Scientist: What surface does this antibody Fv cover on its target, a bacterial toxin?

Colleague: A positively charged stretch at the start of a helix, a hydrophobic patch on nearby strands, and the loops around them. All structures and binding changes here are computed predictions, not observations.

Scientist: The target sequence is MKYEWDSEKNEWLKEERGISFEKILFHLARGDVWKLTDHPDQENYPGQRIYFVVVEDYIYLVPHVVEKDDIFLKTIIPSRKATQAYKKEQEG

The starting design is VH: QVQLVQSGAEVKKPGSSVKVSCKASGGTLNLYNDHWVRQAPGQGLEWMGEISLMLGSIDYNQRFKGRVTITADESTSTAYMELSSLRSEDTAVYYCARENLLSYIEGPTIWGQGTLVTVSS VL: DIVMTQTPLSLSVTPGQPASISCRSSQSLKKQIGRIFLHWYLQKPGQSPQLLIYEVSNRFSGVPDRFSGSGSGTDFTLKISRVEAEDVGVYYCMQVFHTLSTFGQGTKLEIK

Computed backbone of the complex, before any changes:
Amino acid sequence: MKYEWDSEKNEWLKEERGISFEKILFHLARGDVWKLTDHPDQENYPGQRIYFVVVEDYIYLVPHVVEKDDIFLKTIIPSRKATQAYKKEQEG
Amino acid sequence: QVQLVQSGAEVKKPGSSVKVSCKASGGTLNLYNDHWVRQAPGQGLEWMGEISLMLGSIDYNQRFKGRVTITADESTSTAYMELSSLRSEDTAVYYCARENLLSYIEGPTIWGQGTLVTVSS
Amino acid sequence: DIVMTQTPLSLSVTPGQPASISCRSSQSLKKQIGRIFLHWYLQKPGQSPQLLIYEVSNRFSGVPDRFSGSGSGTDFTLKISRVEAEDVGVYYCMQVFHTLSTFGQGTKLEIK
Repeated sequence: MKYEWDSEKNEWLKEERGISFEKILFHLARGDVWKLTDHPDQENYPGQRIYFVVVEDYIYLVPHVVEKDDIFLKTIIPSRKATQAYKKEQEG
Repeated sequence: QVQLVQSGAEVKKPGSSVKVSCKASGGTLNLYNDHWVRQAPGQGLEWMGEISLMLGSIDYNQRFKGRVTITADESTSTAYMELSSLRSEDTAVYYCARENLLSYIEGPTIWGQGTLVTVSS
Repeated sequence: DIVMTQTPLSLSVTPGQPASISCRSSQSLKKQIGRIFLHWYLQKPGQSPQLLIYEVSNRFSGVPDRFSGSGSGTDFTLKISRVEAEDVGVYYCMQVFHTLSTFGQGTKLEIK
């Protein structure tokens, strides 16, 4: 299984959001995934799923598509609400 | 393109309940948090609570403890806010607003037209 | 609860002149990831609120560049470099830092 992404998008994420697909991949390899769900809008994003990746106690949503044995990472979205839900679950 | 359409104005008696609906037109969207905000005549905005279907969570402003119930029907893309034990002070315009959980912008970005609820005897 | 305090509550401005609105929070709105969850909304007469500035200083799509936001920690400012007639309405700051979101009291902007 191979992870891929748009290199120009990755540079934008580093600059604008302070996060990279390489950092996401590091945590994916460690199994730092809280949830994996289907994209809620399957009409516009058929087959797309979302990793909920834990990075330094914060949740990043990572939409992706799977083609054969390859996983294409679309973007990285930090989520305050997902982080709140994650931390609440960890406490109890 | 997405618009939030709320149910029509209502006149209610003290002690009764009201249920306001909020429906997205032009799309099926399960990825939103639905916020509820009210505005009494001549007053500011007051956040009442929100529901997240994707995260399975509901959060309420404690000021309304026990009187507000927020629900959603995913199949019709409709959110509901019910306020019970109505008082004259609950006379306000009630807004729904949506936050896209897959957007970098964290907070409501689309607002409904508002629903006037008048509580009078 | 995080209390949001706006000043002034009312502002009357001659067209073409600048305006400045302050918002103070009772607690810091900065998350550990460096983001500050303070937004500004405008409610024009007879309309629903609309997002103007998100996360202190970022203009929402379609918002003119005469609007700018600044601040950090607990003190935030919205500025309009040259007020126009279409800017009339009530401006609200909002925090989404805490699970329980709150608004400031609002600042009514009028044309003199």

Numbering is sequential along each chain. Binder residues are marked heavy or light; the rest are the target's. In the start, our incumbent, light Arg35 just grazes Pro78. Where does light Arg35Asn stand?

Colleague: Level with the incumbent in predicted binding, so it is set aside. The asparagine makes no lasting contact, which suggests that the graze contributes little here.

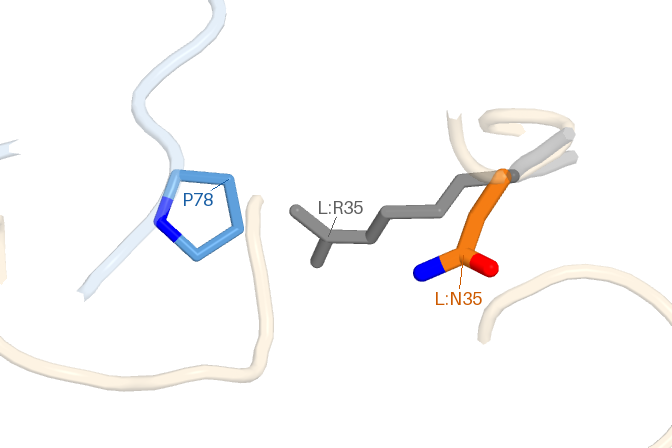
Light Arg35Asn beside Pro78, with the old side chain gray, the new one orange and the target blue. Only one of the repeated predictions is pictured each time, with dashes for its possible hydrogen bonds; the text goes by what most predictions agree on, which may be fewer bonds.

Scientist: Heavy Leu31 rests on Pro40, and heavy Tyr104 on Arg17 and Pro78. Does heavy Leu31Asp with heavy Tyr104Glu lose or gain affinity?

Colleague: It loses a great deal of predicted affinity. The aspartate still meets Pro40 but sits near the like-charged Asp41. The glutamate touches Trp12 and forms a salt bridge with Arg17, leaving Pro78. Repulsion, lost aromatic packing or both may be responsible.

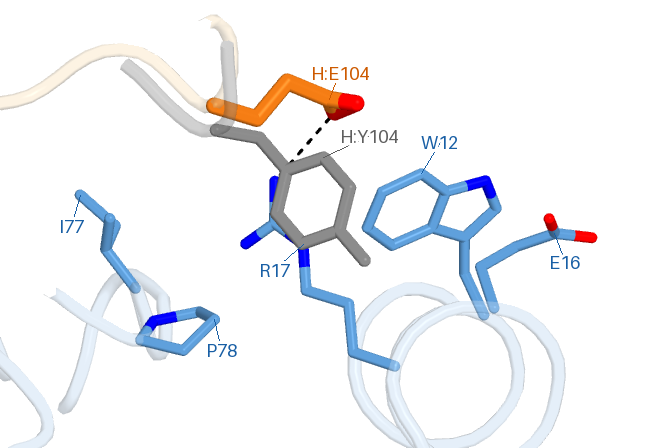
Heavy Tyr104Glu with Trp12, Arg17 and Pro78.

Scientist: Heavy Leu101 brushes Leu61, Ile77 and Lys81, and heavy Gly107 hardly reaches Arg80. Is heavy Leu101Tyr with heavy Gly107Phe an upgrade?

Colleague: No, more of a sidegrade in the predictions, and the incumbent stays. The tyrosine settles against Leu61, while the phenylalanine finds no steady partner. Their separate effects are unknown.

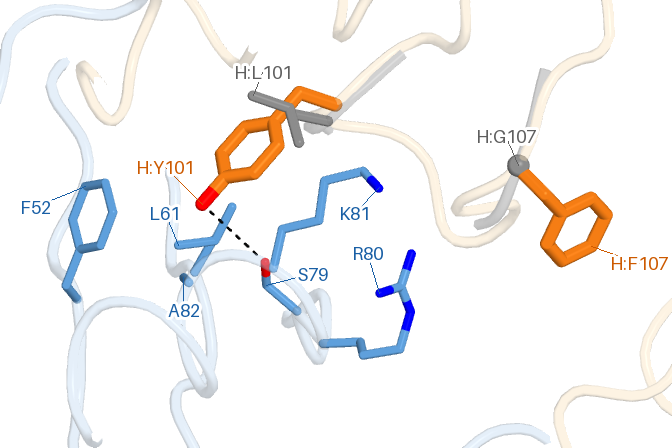
Heavy Leu101Tyr and heavy Gly107Phe with Phe52, Leu61 and Arg80.

Scientist: Heavy Leu55 lies against Lys81 and Ala82. Light Val96 touches Arg80 and hydrogen-bonds to it through its own backbone. Is binding lost with heavy Leu55Lys plus light Val96Pro?

Colleague: Yes, predicted binding declines sharply, and the binder cannot be placed reliably. The lysine might repel Lys81, and proline might distort the light-chain loop.

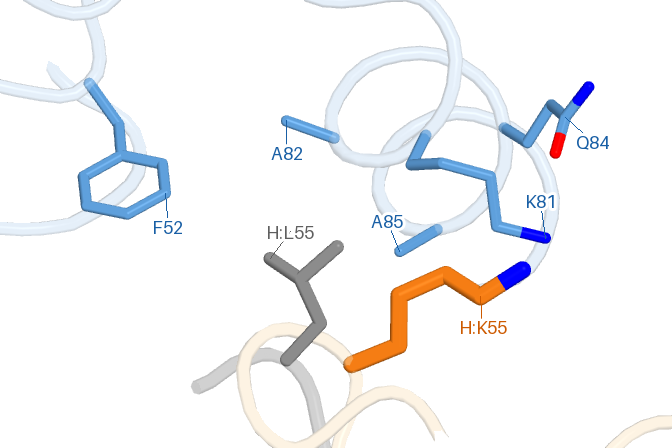
Heavy Leu55Lys, laid onto the incumbent's pose, with Phe52, Lys81 and Ala82.

Scientist: Heavy Glu99 and heavy Glu106 both form salt bridges with Arg80; the latter also hydrogen-bonds to its backbone and touches Ser79. Does heavy Glu99Ser with heavy Glu106Leu give the target a stronger partner?

Colleague: No, a far weaker one is predicted, with an uncertain pose. Removing both charges beside Arg80 is a likely cause, though the blame cannot be divided.

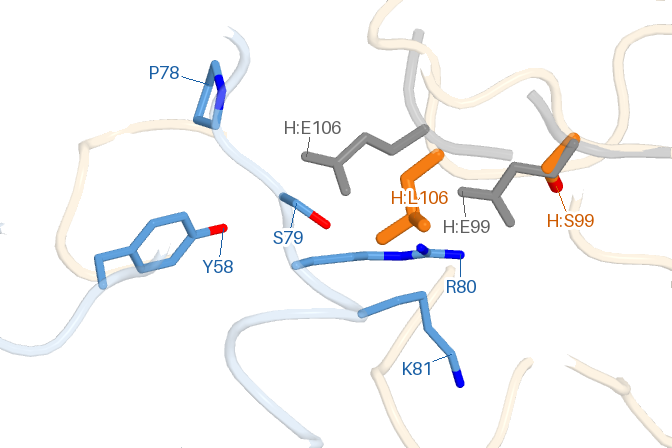
Heavy Glu99Ser and heavy Glu106Leu, laid onto the incumbent's pose, with Ser79, Arg80 and Lys81.

Scientist: Heavy Glu50 pairs with the charge of Lys81, and light Phe37 leans on Arg80. Where does heavy Glu50Leu with light Phe37Arg stand?

Colleague: Far behind the incumbent, as modelled, with no dependable arrangement. Losing a salt bridge and bringing a positive charge near Arg80 could each hurt.

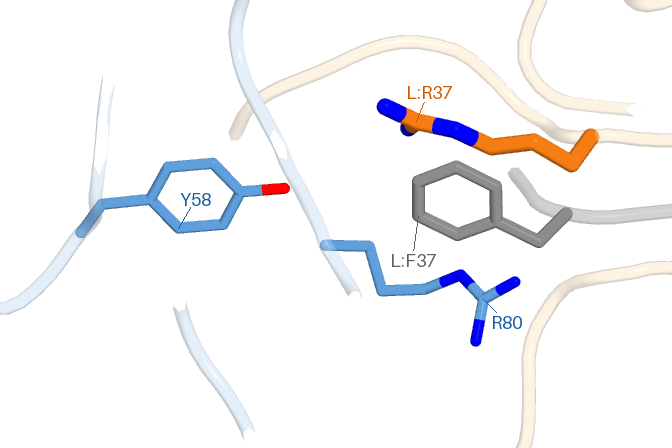
Light Phe37Arg with Tyr58 and Arg80.

Scientist: Light Val96Glu replaces the valine that touches and hydrogen-bonds to Arg80. Does this mutant lose or gain affinity?

Colleague: Neither gain nor loss is predicted, so valine stays. The glutamate keeps both contacts and adds a salt bridge to Arg80, but heavy Asp59 loses its bridge to Lys81. The changes may offset each other.

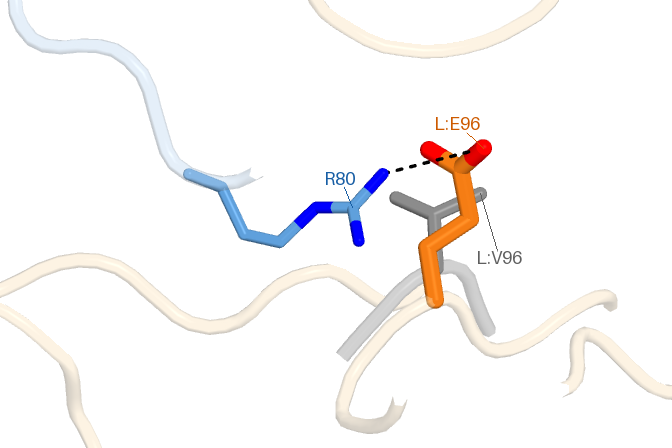
Light Val96Glu with Arg80.

Scientist: Light Phe37 sits against Arg80, while light Phe97 skims Gln84. Is light Phe37Asn with light Phe97Tyr an upgrade?

Colleague: Yes, a predicted upgrade, and it becomes the incumbent. The asparagine only grazes Arg80 and the tyrosine still skims Gln84, so their own contacts do not explain it. Elsewhere, heavy Glu50 gains a salt bridge to Arg80 and heavy Thr28 meets Pro40, while light Val96 loses its hydrogen bond.

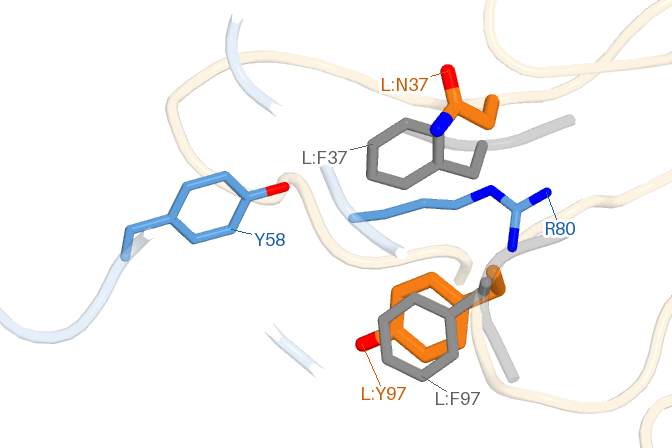
Light Phe37Asn and light Phe97Tyr with Tyr58 and Arg80.

Scientist: Heavy Leu55 now nestles against Phe52, Lys81 and Ala82. Is binding lost with heavy Leu55Glu?

Colleague: Yes, computed binding declines steeply, and no trustworthy pose emerges. Despite the nearby lysine, this spot probably needs a nonpolar side chain, since burying a charge is costly. That also fits the mutant containing heavy Leu55Lys.

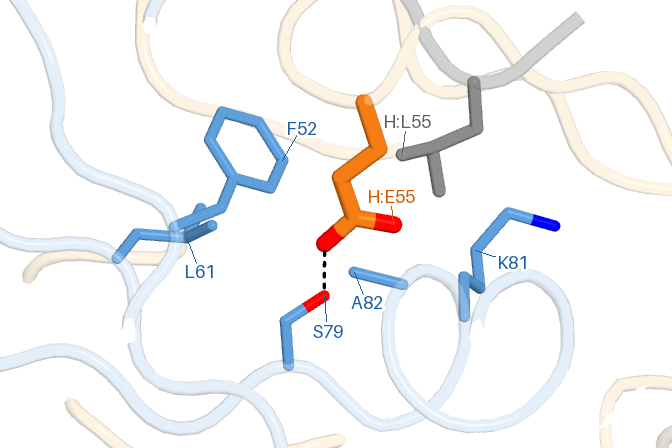
Heavy Leu55Glu with Phe52, Lys81 and Ala82.

Scientist: Heavy Leu101 currently contacts Lys81, and light Lys31 has no lasting partner. Does heavy Leu101Phe with light Lys31Asp give the target a stronger partner?

Colleague: Yes, a stronger one is predicted, and both mutations carry forward. The phenylalanine fits against Phe52 and Leu61, and the aspartate brushes Tyr58. Light Gln32 gains contacts with Glu56 and Tyr58, although some salt bridges from the heavy chain to Arg80 and Lys81 disappear. Fuller hydrophobic packing may help, as may less positive charge facing a basic surface.

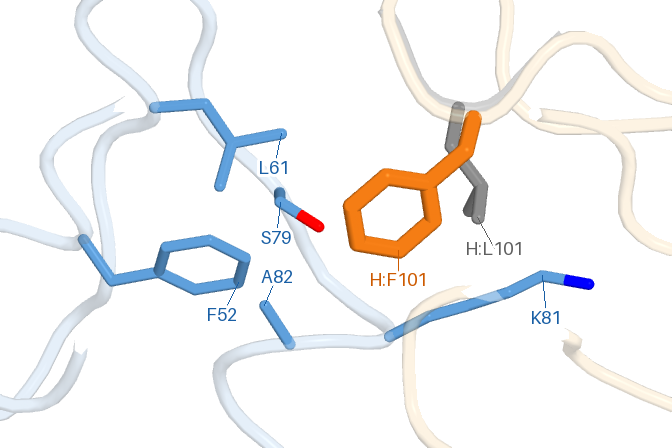
Heavy Leu101Phe with Phe52, Leu61 and Lys81.

Scientist: Heavy Leu102 presses against His39 and Ile50, and heavy Tyr104 against Arg17 and Pro78. Where does heavy Leu102Ser with heavy Tyr104Asp stand?

Colleague: Far behind the incumbent in predicted binding. The serine keeps no steady hold on the target, and the aspartate trades the ring's packing for a salt bridge to Arg17. As in the mutant containing heavy Tyr104Glu, that bridge apparently cannot cover the losses, though neither mutant isolates this position.

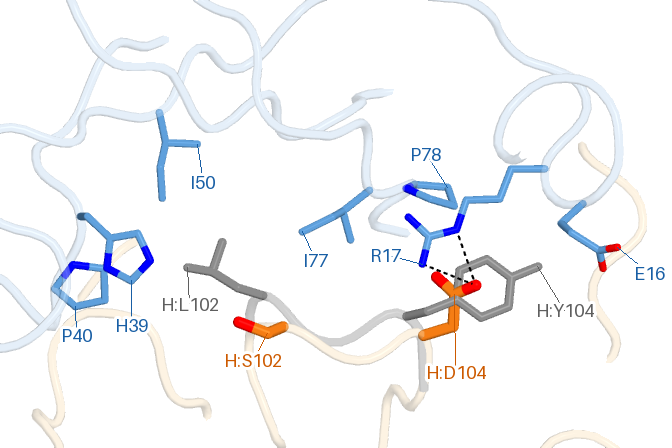
Heavy Leu102Ser and heavy Tyr104Asp with Arg17, His39, Ile50 and Pro78.

Scientist: Heavy Asn30 is only lightly in touch with Pro40, as heavy Asn33 is with Lys81. Does heavy Asn30Trp with heavy Asn33Gln lose or gain affinity?

Colleague: Neither gain nor loss is expected, so the incumbent stays. Both contacts remain faint; the added bulk seems to find nothing to grip.

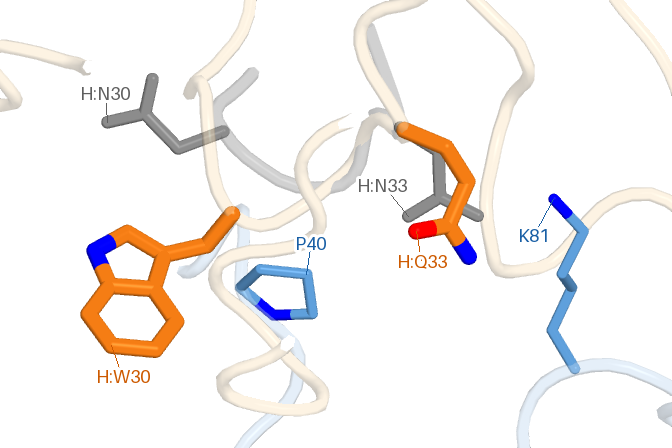
Heavy Asn30Trp and heavy Asn33Gln with Pro40 and Lys81.

Scientist: Light Asn37 hardly reaches Arg80. Is light Asn37Phe, a return to the starting residue, an upgrade?

Colleague: Yes, a modelled upgrade, and the new incumbent. The ring lies against Arg80 again, and light Asp31 and light Tyr97 now meet that arginine too. An aromatic face suits arginine's flat charged group. This suggests that light Phe97Tyr drives the earlier paired gain, although the surrounding sequence differs.

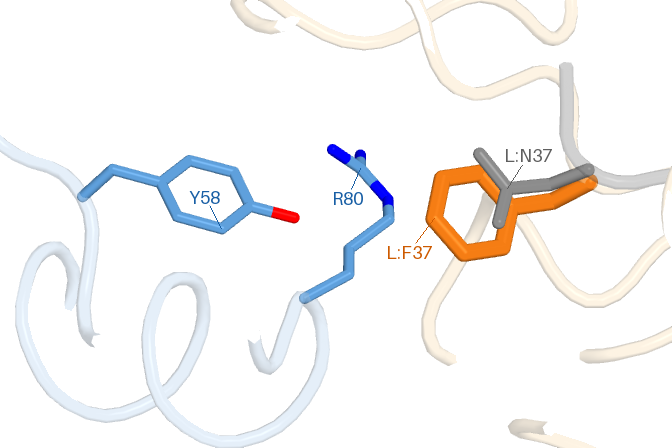
Light Asn37Phe with Tyr58 and Arg80.

Scientist: Light Phe37Gln replaces that same ring on Arg80. Is binding lost?

Colleague: Yes, predicted binding declines, so phenylalanine stays. The glutamine still touches Arg80, but light Asp31 lets go of Tyr58, and light Arg35 loses its hydrogen bond to the Pro78 backbone. The ring may support its neighbours better than an amide does.

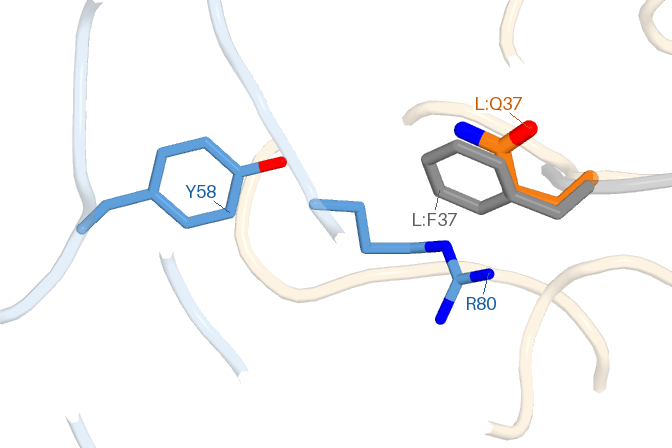
Light Phe37Gln with Tyr58 and Arg80.

Scientist: Heavy Phe101 rests on Phe52 and Leu61. Light Tyr97 touches Arg80, and its backbone hydrogen-bonds to Arg80 and Gln84. Does heavy Phe101Leu with light Tyr97Ser make a stronger partner?

Colleague: No, a weaker one, by prediction. The leucine merely brushes Leu61, Ile77 and Lys81, and the serine keeps only the bond to Gln84. Losing either ring's packing could explain the decline.

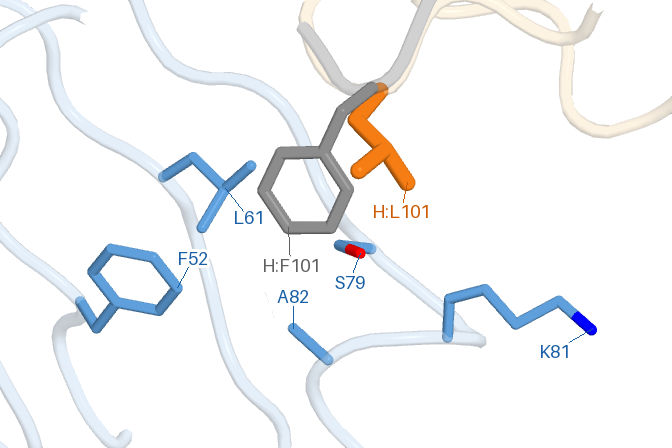
Heavy Phe101Leu with Phe52, Leu61 and Lys81.

Scientist: Which design is best overall?

Colleague: The one carrying heavy Leu101Phe, light Lys31Asp and light Phe97Tyr, with light Phe37 restored. It is predicted to bind far better than the start, with a confidently modelled interface.

Its sequence is VH: QVQLVQSGAEVKKPGSSVKVSCKASGGTLNLYNDHWVRQAPGQGLEWMGEISLMLGSIDYNQRFKGRVTITADESTSTAYMELSSLRSEDTAVYYCARENFLSYIEGPTIWGQGTLVTVSS VL: DIVMTQTPLSLSVTPGQPASISCRSSQSLKDQIGRIFLHWYLQKPGQSPQLLIYEVSNRFSGVPDRFSGSGSGTDFTLKISRVEAEDVGVYYCMQVYHTLSTFGQGTKLEIK

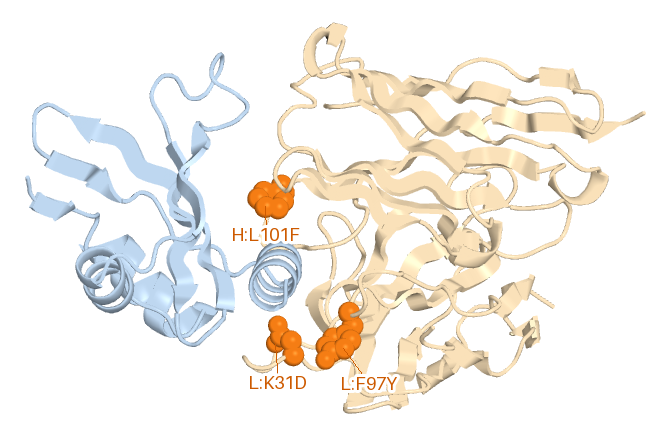
The final complex, target pale blue and binder pale orange, with side chains that differ from the start as orange spheres.

Scientist: What does this target want from a binder?

Colleague: The predictions favor acidic side chains around Arg80 and Lys81, at heavy 50, 99 and 106, and aromatic rings against Arg80, at light 37 and 97. They favor nonpolar side chains at heavy 55, 101 and 102, covering Ala82, Phe52, Leu61 and Ile50. Tyrosine at heavy 104 and aspartate at light 31 also appear to suit, though much of this evidence comes from paired mutations.

They argue against a charge at heavy 55, stripping the acids around Arg80 and Lys81, and giving up packing for a salt bridge to Arg17. Extra bulk at the rim brings no predicted benefit.